Engineer: The target is human calsequestrin-2, the calcium-storage protein of cardiac muscle. The site spans helices, strands and loops, and the binder is a nanobody.

Target sequence: LNFPTYDGKDRVVSLSEKNFKQVLKKYDLLCLYYHEPVSSDKVTQKQFQLKEIVLELVAQVLEHKAIGFVMVDAKKEAKLAKKLGFDEEGSLYILKGDRTIEFDGEFAADVLVEFLLDLIEDPVEIISSKLEVQAFERIEDYIKLIGFFKSEDSEYYKAFEEAAEHFQPYIKFFATFDKGVAKKLSLKMNEVDFYEPFMDEPIAIPNKPYTEEELVEFVKEHQRPTLRRLRPEEMFETWEDDLNGIHIVAFAEKSDPDGYEFLEILKQVARDNTDNPDLSILWIDPDDFPLLVAYWEKTFKIDLFRPQIGVVNVTDADSVWMEIPDDDDLPTAEELEDWIEDVLSGKIN

Starting nanobody: QVQLQESGGGLVQAGGSLRLSCTTSGFKFSRYAFSWFRQAPGEEREFVGAISWNSGSTDYADSVKGRFTISRDNAKNTFYLQMNSLKTEDTAVYYCAASKLRYFDYTPSEYDYWGQGTQVTVSS

The two are predicted to dock like this:
Amino acid sequence: LNFPTYDGKDRVVSLSEKNFKQVLKKYDLLCLYYHEPVSSDKVTQKQFQLKEIVLELVAQVLEHKAIGFVMVDAKKEAKLAKKLGFDEEGSLYILKGDRTIEFDGEFAADVLVEFLLDLIEDPVEIISSKLEVQAFERIEDYIKLIGFFKSEDSEYYKAFEEAAEHFQPYIKFFATFDKGVAKKLSLKMNEVDFYEPFMDEPIAIPNKPYTEEELVEFVKEHQRPTLRRLRPEEMFETWEDDLNGIHIVAFAEKSDPDGYEFLEILKQVARDNTDNPDLSILWIDPDDFPLLVAYWEKTFKIDLFRPQIGVVNVTDADSVWMEIPDDDDLPTAEELEDWIEDVLSGKIN
Amino acid sequence: QVQLQESGGGLVQAGGSLRLSCTTSGFKFSRYAFSWFRQAPGEEREFVGAISWNSGSTDYADSVKGRFTISRDNAKNTFYLQMNSLKTEDTAVYYCAASKLRYFDYTPSEYDYWGQGTQVTVSS
Repeated sequence: LNFPTYDGKDRVVSLSEKNFKQVLKKYDLLCLYYHEPVSSDKVTQKQFQLKEIVLELVAQVLEHKAIGFVMVDAKKEAKLAKKLGFDEEGSLYILKGDRTIEFDGEFAADVLVEFLLDLIEDPVEIISSKLEVQAFERIEDYIKLIGFFKSEDSEYYKAFEEAAEHFQPYIKFFATFDKGVAKKLSLKMNEVDFYEPFMDEPIAIPNKPYTEEELVEFVKEHQRPTLRRLRPEEMFETWEDDLNGIHIVAFAEKSDPDGYEFLEILKQVARDNTDNPDLSILWIDPDDFPLLVAYWEKTFKIDLFRPQIGVVNVTDADSVWMEIPDDDDLPTAEELEDWIEDVLSGKIN
Repeated sequence: QVQLQESGGGLVQAGGSLRLSCTTSGFKFSRYAFSWFRQAPGEEREFVGAISWNSGSTDYADSVKGRFTISRDNAKNTFYLQMNSLKTEDTAVYYCAASKLRYFDYTPSEYDYWGQGTQVTVSS
């Protein structure tokens, strides 16, 4: 995504007790940066300046959308922050109608633009044709759900739509009211299927029909797939979701022939091991994180644009990487499985 | 159809405790900030305390700070006012309130939805 040169127009508003009600009423969608006090600390000042520039660029790119961009100073407006329920300085909050969403991803202009554009869409995508079924089936790298309901007036559809709002825009929710589509997808009335990324078969969510709370609980309990793509818009939340203090991390550049092949091997490993509750591989495409490549290469001491798999300790960022020689074939699925077993048993740490 | 309903009021001796409940329906409870107000005869409604939508922030009137605690239970669509060390000046009709907006405020005019009120009487 190529961003325009900043045109000098100030679009990000500083909120205060005096103006916040007017600003909240003006916008249905509001991007709010709750920032640390601006201080003499050089690191904090630089971080604030960079984030302010990011917000101004996002506001410029999205100026044709009815989206507001605001900041709240944690010290100067402590009472306002209390009223709004903000409790973590440095957080970005998205206010959509009566919802408040805490953004827990990379604070980068392209990430925020795409996140906000996704968030203004309906929480549930309706599928009513064979072409739309094919499009749904091509989505393999997201958690997705699909349900069959009588109509949009169904209490069960409404519960499904409410559950979708909990997870928008991170998890893809689909619905159909068409019997032909439901037959194609082997969906029974009021049944919801849950698709784990990269798996051949979905899980029918048990005990239909469902309340909103039952759907939300099921999805929360299944948010750690055996293989998952690290996404900029939720990267910090994903990183916090470790298993026993570690992450198994795989770098595979999808656009590169070797990265593509390595990713296909990783998918096979995941399919063959999806019953192992102790295994969740984080796939990182370095093309998704251009601003972090240099930092990660320095931290892990690896080349991110070659196939890599390793284990990273979440406390100190120590890591151990499987040796994949430059002039050799990629590891087989069995070699990856053996290495993974050594990691999970504690033989490699 | 949004509804708020208080319960738990009654007569209590000074120094005693009461717990008020506000049960809600007709909206997404987890998305709202809630407040308790009280009104003695001949007085304006007075802010008692509030809790944010995510329970990350509470605030209280100076007259009740340290004695009253607000909490919420999203699973039951209910929020509470625990009143300890009650004084005779706490005698009032207690109201729960919610706003269409996701913030709390100290002024009754900021709130769109109200309960019918529950009487709390503190005897000496």

Analyst: Every structure and effect here is computed, and none is confirmed by experiment. Numbering runs sequentially along each chain, with no antibody scheme, and residues belong to the nanobody unless we call them the target's.

Engineer: The starting design is our reference. Take F34→M, N54→S and S55→G. Only N54, in CDR2, makes contact, hydrogen-bonding to the backbone of target G85. Is this mutant a poorer binder?

Analyst: No, it is predicted to be about equivalent, so the reference stays. S54 only grazes target G85, and the others make no contact. R102 gains a hydrogen bond to target T100 while D105 loses its salt bridge to target K83, so gains and losses may cancel.

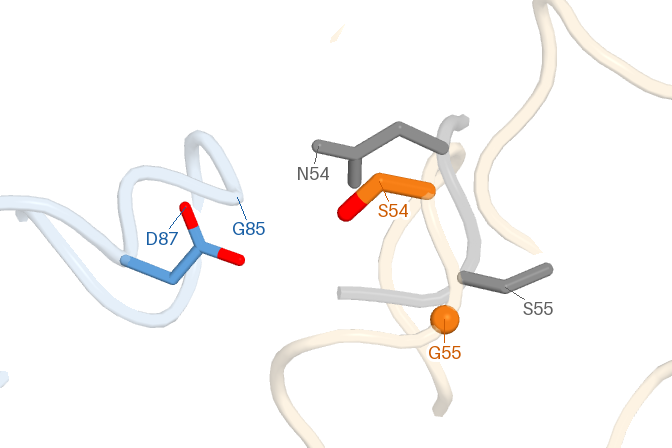
N54→S and S55→G near target G85 and D87, with old side chains gray, new ones orange and target residues blue. Throughout, dashed lines are the polar contacts of just the one model drawn; only those that persist from model to model count as bonds in the text.

Engineer: Now combine N54→S and S55→G with S99→T, at a CDR3 position without target contact. Is that enhancing, neutral or detrimental?

Analyst: Strongly detrimental in the prediction, with no reliable placement of the nanobody, so it is dropped. The CDR2 pair is tolerated in the previous mutant, which casts suspicion on T99, whose branched side chain might distort CDR3.

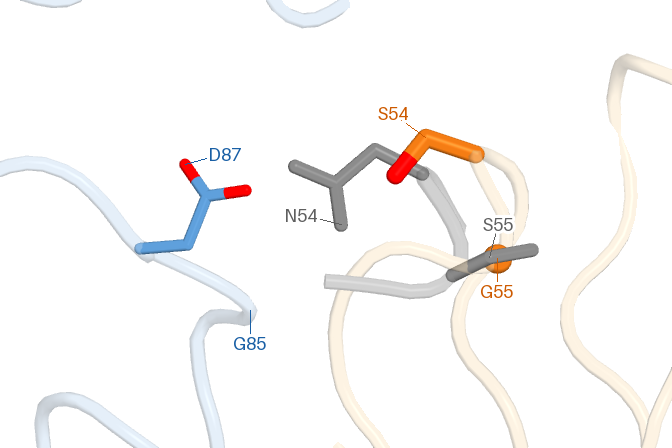
N54→S and S55→G beside target G85 and D87.

Engineer: Next are K28→R, Y32→V, W53→T and R102→E. In CDR1, K28 forms salt bridges with target E162 and E212, and Y32 brushes target D98. W53 lies against target T100 and R102 against target L95, and they hydrogen-bond to the target backbone at L84 and G97, respectively. Is the interaction likely to be reinforced?

Analyst: No, it is predicted to be badly undermined, and the reference stands. No dependable pose emerges. Removing a large aromatic ring and placing a negative charge near acidic target D98 could both hurt, but neither is tested alone.

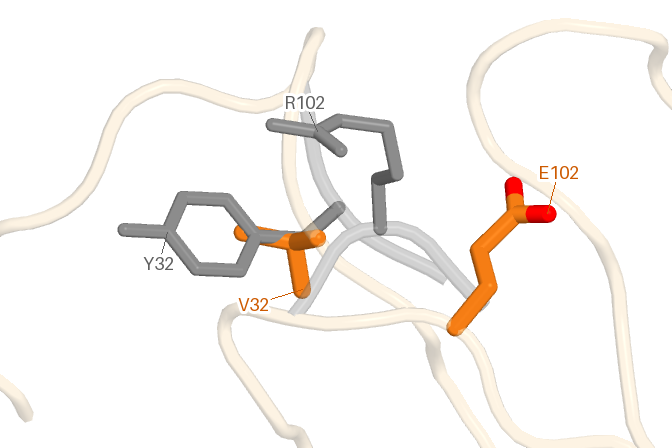
R102→E and Y32→V, with the reference overlaid on the mutant's pose.

Engineer: Try N54→S and S55→G with A61→E in the framework and L101→Y in CDR3. Neither A61 nor L101 holds a target contact. How would you characterise the outcome?

Analyst: Predicted binding improves, and this becomes the reference. S54 keeps the hydrogen bond to target G85, E61 makes no contact, and Y101 rests against target K25. An aromatic ring suits lysine's long hydrocarbon stem, a plausible contribution that the grouped substitutions cannot prove.

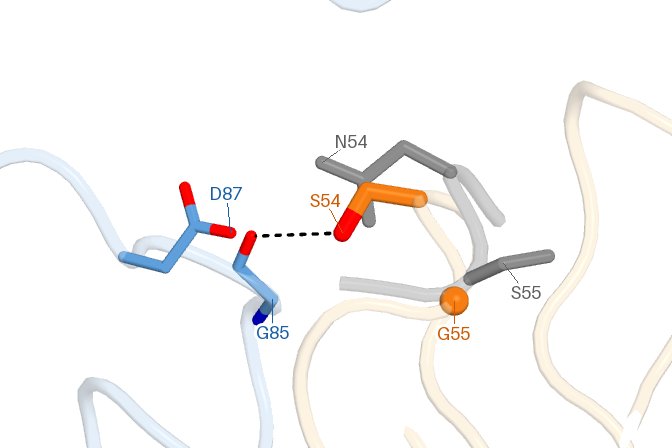
N54→S and S55→G, shown with target G85 and D87.

Engineer: Does E61→A with K100→P in CDR3 weaken or strengthen binding? Neither old residue engages the target.

Analyst: It weakens modelled binding and is set aside. The new residues make no contact either. Proline may constrain CDR3 unfavorably, or losing E61 may matter.

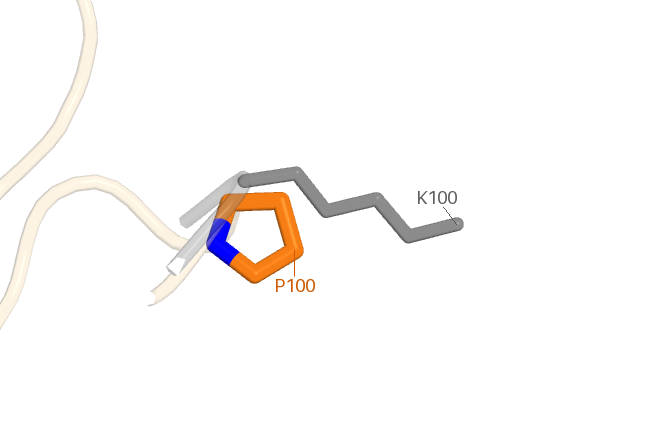
K100→P in the nanobody's CDR3.

Engineer: Pair E61→A with K28→R. K28 currently lies against target E162 and forms a salt bridge with target E212. Is this a poorer binder than the reference?

Analyst: Yes, it is predicted to be poorer, so we keep the reference. R28 pairs with target D98 and E165 instead, and S54 loses its bond to target G85. Keeping the charge does not guarantee keeping the partners, which may explain the loss, though E61→A could share the blame.

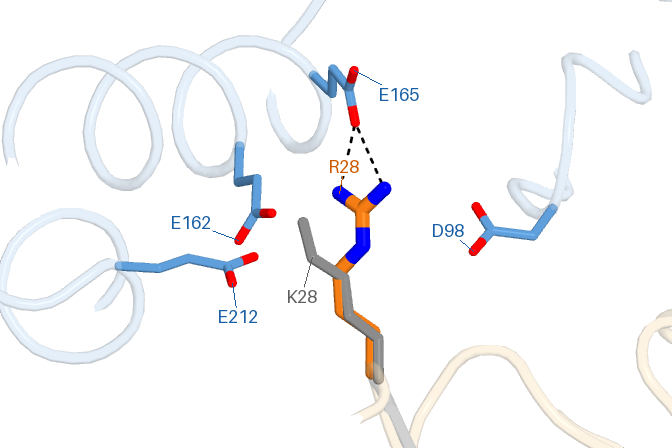
K28→R among target D98, E162, E165 and E212.

Engineer: How would you classify E61→A with F29→L and S30→Y in CDR1? None of the old residues has a lasting target contact.

Analyst: As strongly detrimental to computed affinity, and it is discarded. The replacements also stay off the target, while S57 stops leaning on target K82. Bulky Y30 might disturb the neighboring loops, but the contacts hardly explain so large a drop.

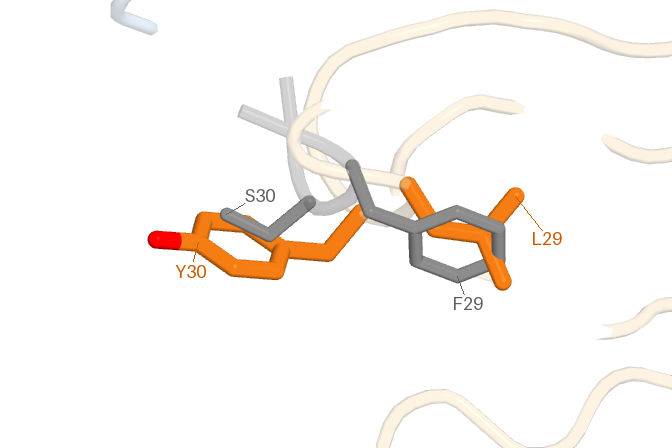
S30→Y and F29→L in CDR1.

Engineer: Consider F29→L with A98→K and Y101→W in CDR3. Only Y101 touches the target, at K25. Are these likely to reinforce the interaction?

Analyst: Yes, reinforcement is predicted, and all three enter the reference. W101 still lies on target K25, L29 and K98 make no contact, and Y32 gains a hydrogen bond to target D98. The broader ring or a subtle loop adjustment could be responsible. L29 is evidently tolerable in this company.

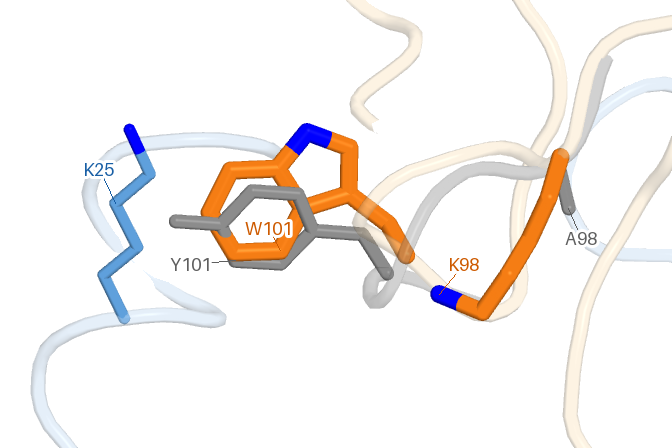
Y101→W and A98→K, with target K25.

Engineer: What is the outcome of E61→A, W101→Y and Y111→F? W101 sits on target K25, while E61 and CDR3's Y111 have no target partner.

Analyst: Impaired binding is predicted, so the reference holds. Y101 only skims target K25, and A61 and F111 make no contact. Looser packing on that lysine may contribute, but the tyrosine is not tested alone.

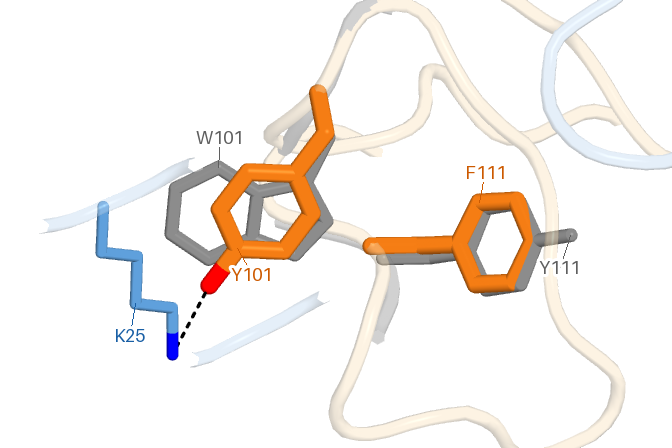
W101→Y and Y111→F, with target K25.

Engineer: Now W53→N, T58→W and E110→W. W53 engages target L84 and T100, T58 grazes target K82, and E110 in CDR3 forms a salt bridge with target K21. Does binding weaken or strengthen?

Analyst: It is predicted to weaken greatly, and the mutant is dropped. The nanobody sits differently, with N53 and W58 off the target and W110 against target K46, L50 and I53. Removing an aromatic anchor and a charge pair together probably costs the original pose.

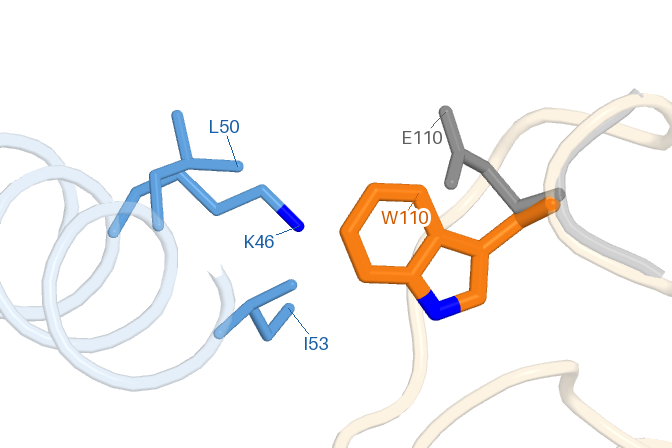
E110→W with target K46, L50 and I53, the reference overlaid on the mutant's pose.

Engineer: Take S30→D, E61→A, K100→T and, also in CDR3, S109→D. None of these positions holds on to the target. Is the mutant a poorer binder?

Analyst: No, it is predicted to be better and becomes the reference. The new residues make no contact, though D105 now nestles against target K83 and R31 loses its salt bridge to target E165. Extra negative charge in CDR3 may suit this lysine-rich surface, but the contacts give no clear explanation. E61 appears dispensable here.

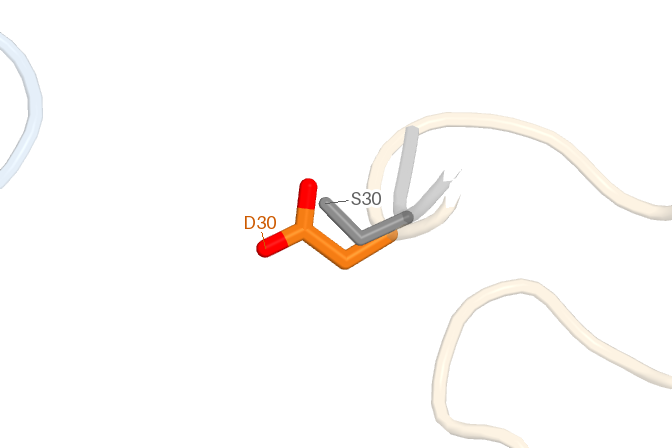
S30→D in CDR1.

Engineer: Classify S99→A, T100→R and D109→S, all at CDR3 positions without target partners: enhancing, neutral or detrimental?

Analyst: About neutral for predicted affinity, so nothing carries forward. The replacements stay off the target. Y32 settles against target D98, while K28 loses its bridge to target E162 and D105 its packing on target K83. Position 99 seems to accept small alanine, consistent with branching being threonine's problem.

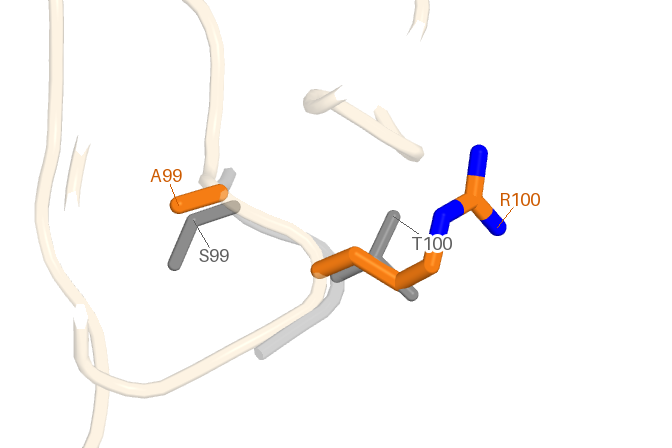
S99→A and T100→R in CDR3.

Engineer: Would K28→R, W101→Y and D109→S reinforce the interaction? K28 pairs with target E162 and E212, W101 covers target K25, and D109 has no partner.

Analyst: No, it is expected to stay much the same, as does the reference. R28 keeps the bridge to target E212, Y101 rests on target K25, and Y32 on target D98. Arginine and tyrosine may be acceptable when the E212 and K25 contacts on the target survive.

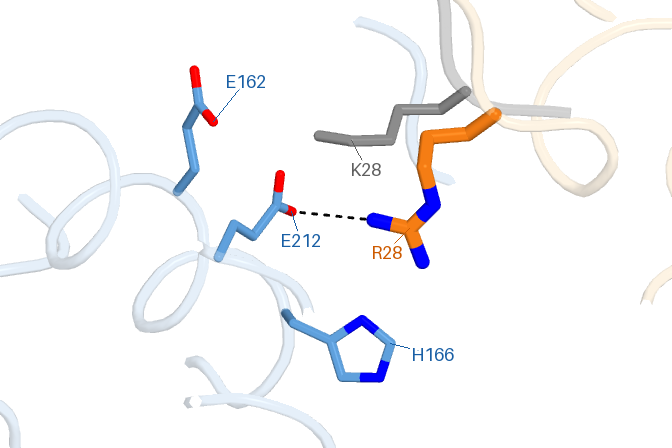
K28→R near target E162, H166 and E212.

Engineer: Characterise S99→A and T100→R with W101→Y. Of the old residues, only W101 meets the target, at K25.

Analyst: Computed binding is essentially unchanged, and the reference remains. Y101 just brushes target K25, and A99 and R100 make no contact. Y32 replaces R102 in packing against target D98, while K28's bridge to target E162 and D105's packing on target K83 disappear. Close packing on target K25 therefore seems not to be essential.

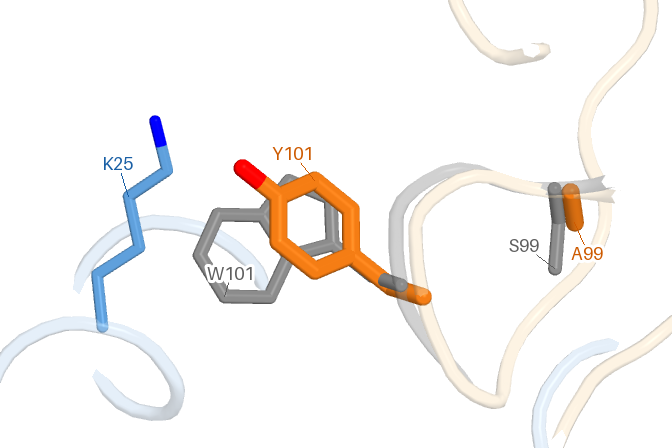
W101→Y and S99→A, with target K25.

Engineer: G56 in CDR2 lightly touches target D87. Does G56→S alone weaken or strengthen binding?

Analyst: Neither; predicted binding is steady, and serine is not adopted. S56 hydrogen-bonds to the backbone of target G85 and lies against target D87. S57 and T58 gain contacts with target K82, and Y32 with target D98. However, K28 loses its bridge to target E162 and Y103 its packing on target K83, possibly offsetting the additions.

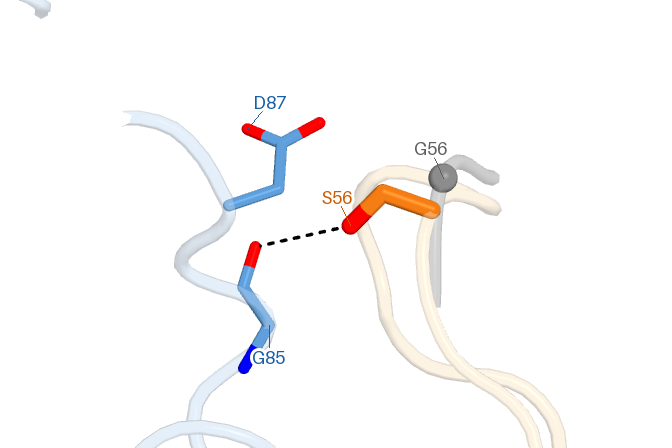
G56→S beside target G85 and D87.

Engineer: Try S57→T in CDR2 with T100→R and T107→Q in CDR3. S57 hydrogen-bonds to the backbone of target K82, and the others make no contact. Is this a poorer binder?

Analyst: No, it is predicted to be slightly better and becomes the reference. T57 keeps the bond and fits against target K82 and G85, while R100 and Q107 stay off the target. Y32 again replaces R102 against target D98, and Y103 and D105 lose packing on target K83. Threonine's extra methyl may improve the fit, though its effect is not isolated.

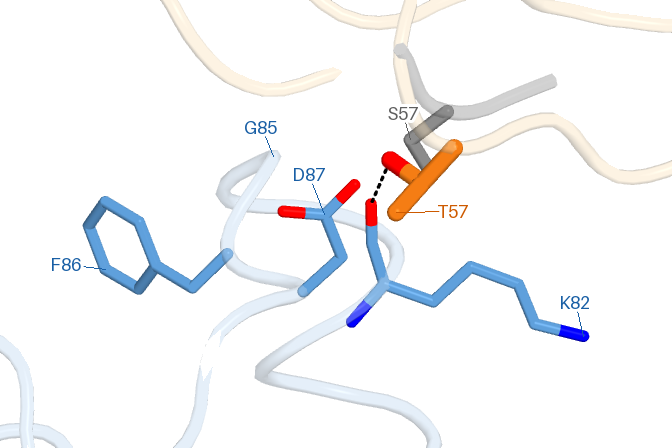
S57→T with target K82, G85, F86 and D87.

Engineer: Which design is best overall?

Analyst: That last mutant, predicted to bind far better than the start, with a confidently modelled interface. It carries F29→L, S30→D, N54→S, S55→G, S57→T, A98→K, K100→R, L101→W, T107→Q and S109→D.

Its sequence: QVQLQESGGGLVQAGGSLRLSCTTSGFKLDRYAFSWFRQAPGEEREFVGAISWSGGTTDYADSVKGRFTISRDNAKNTFYLQMNSLKTEDTAVYYCAKSRWRYFDYQPDEYDYWGQGTQVTVSS

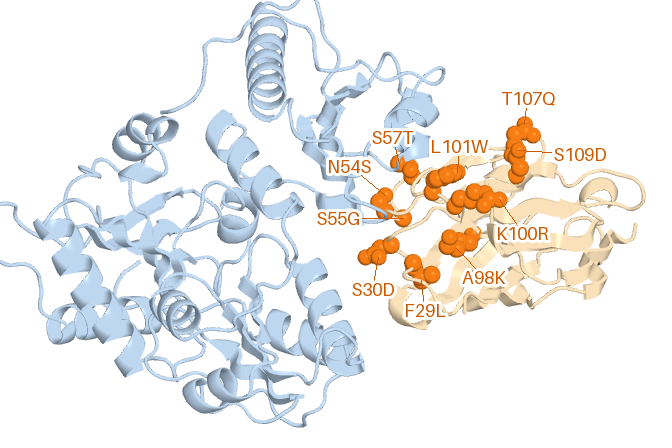
The final complex, with the target pale blue, the nanobody pale orange and side chains that differ from the start as orange spheres.

Engineer: What does this target want from a binder?

Analyst: The predictions favor an aromatic CDR3 against the target's lysine-rich helices: W101 or tyrosine by target K25, Y103 on target F20, K21, L24 and L84, F104 on target K82 and K83, and Y106 on target K79 and K83. Charges complement this, with D105 and E110 pairing with target K21, D105 also with target K83, K28 with target E212, and R31 with target D98, which Y32 hydrogen-bonds to as well. Several of these positions are never varied, so their roles rest on modelled contacts alone.

Exposed target backbone takes hydrogen bonds from large W53, small polar S54 and T57, and long, basic R102. The predictions disfavor combinations that remove W53 along with R102 or E110, and those placing tyrosine at 30, threonine at 99 or proline at 100. Loop positions that never touch the target deserve care too.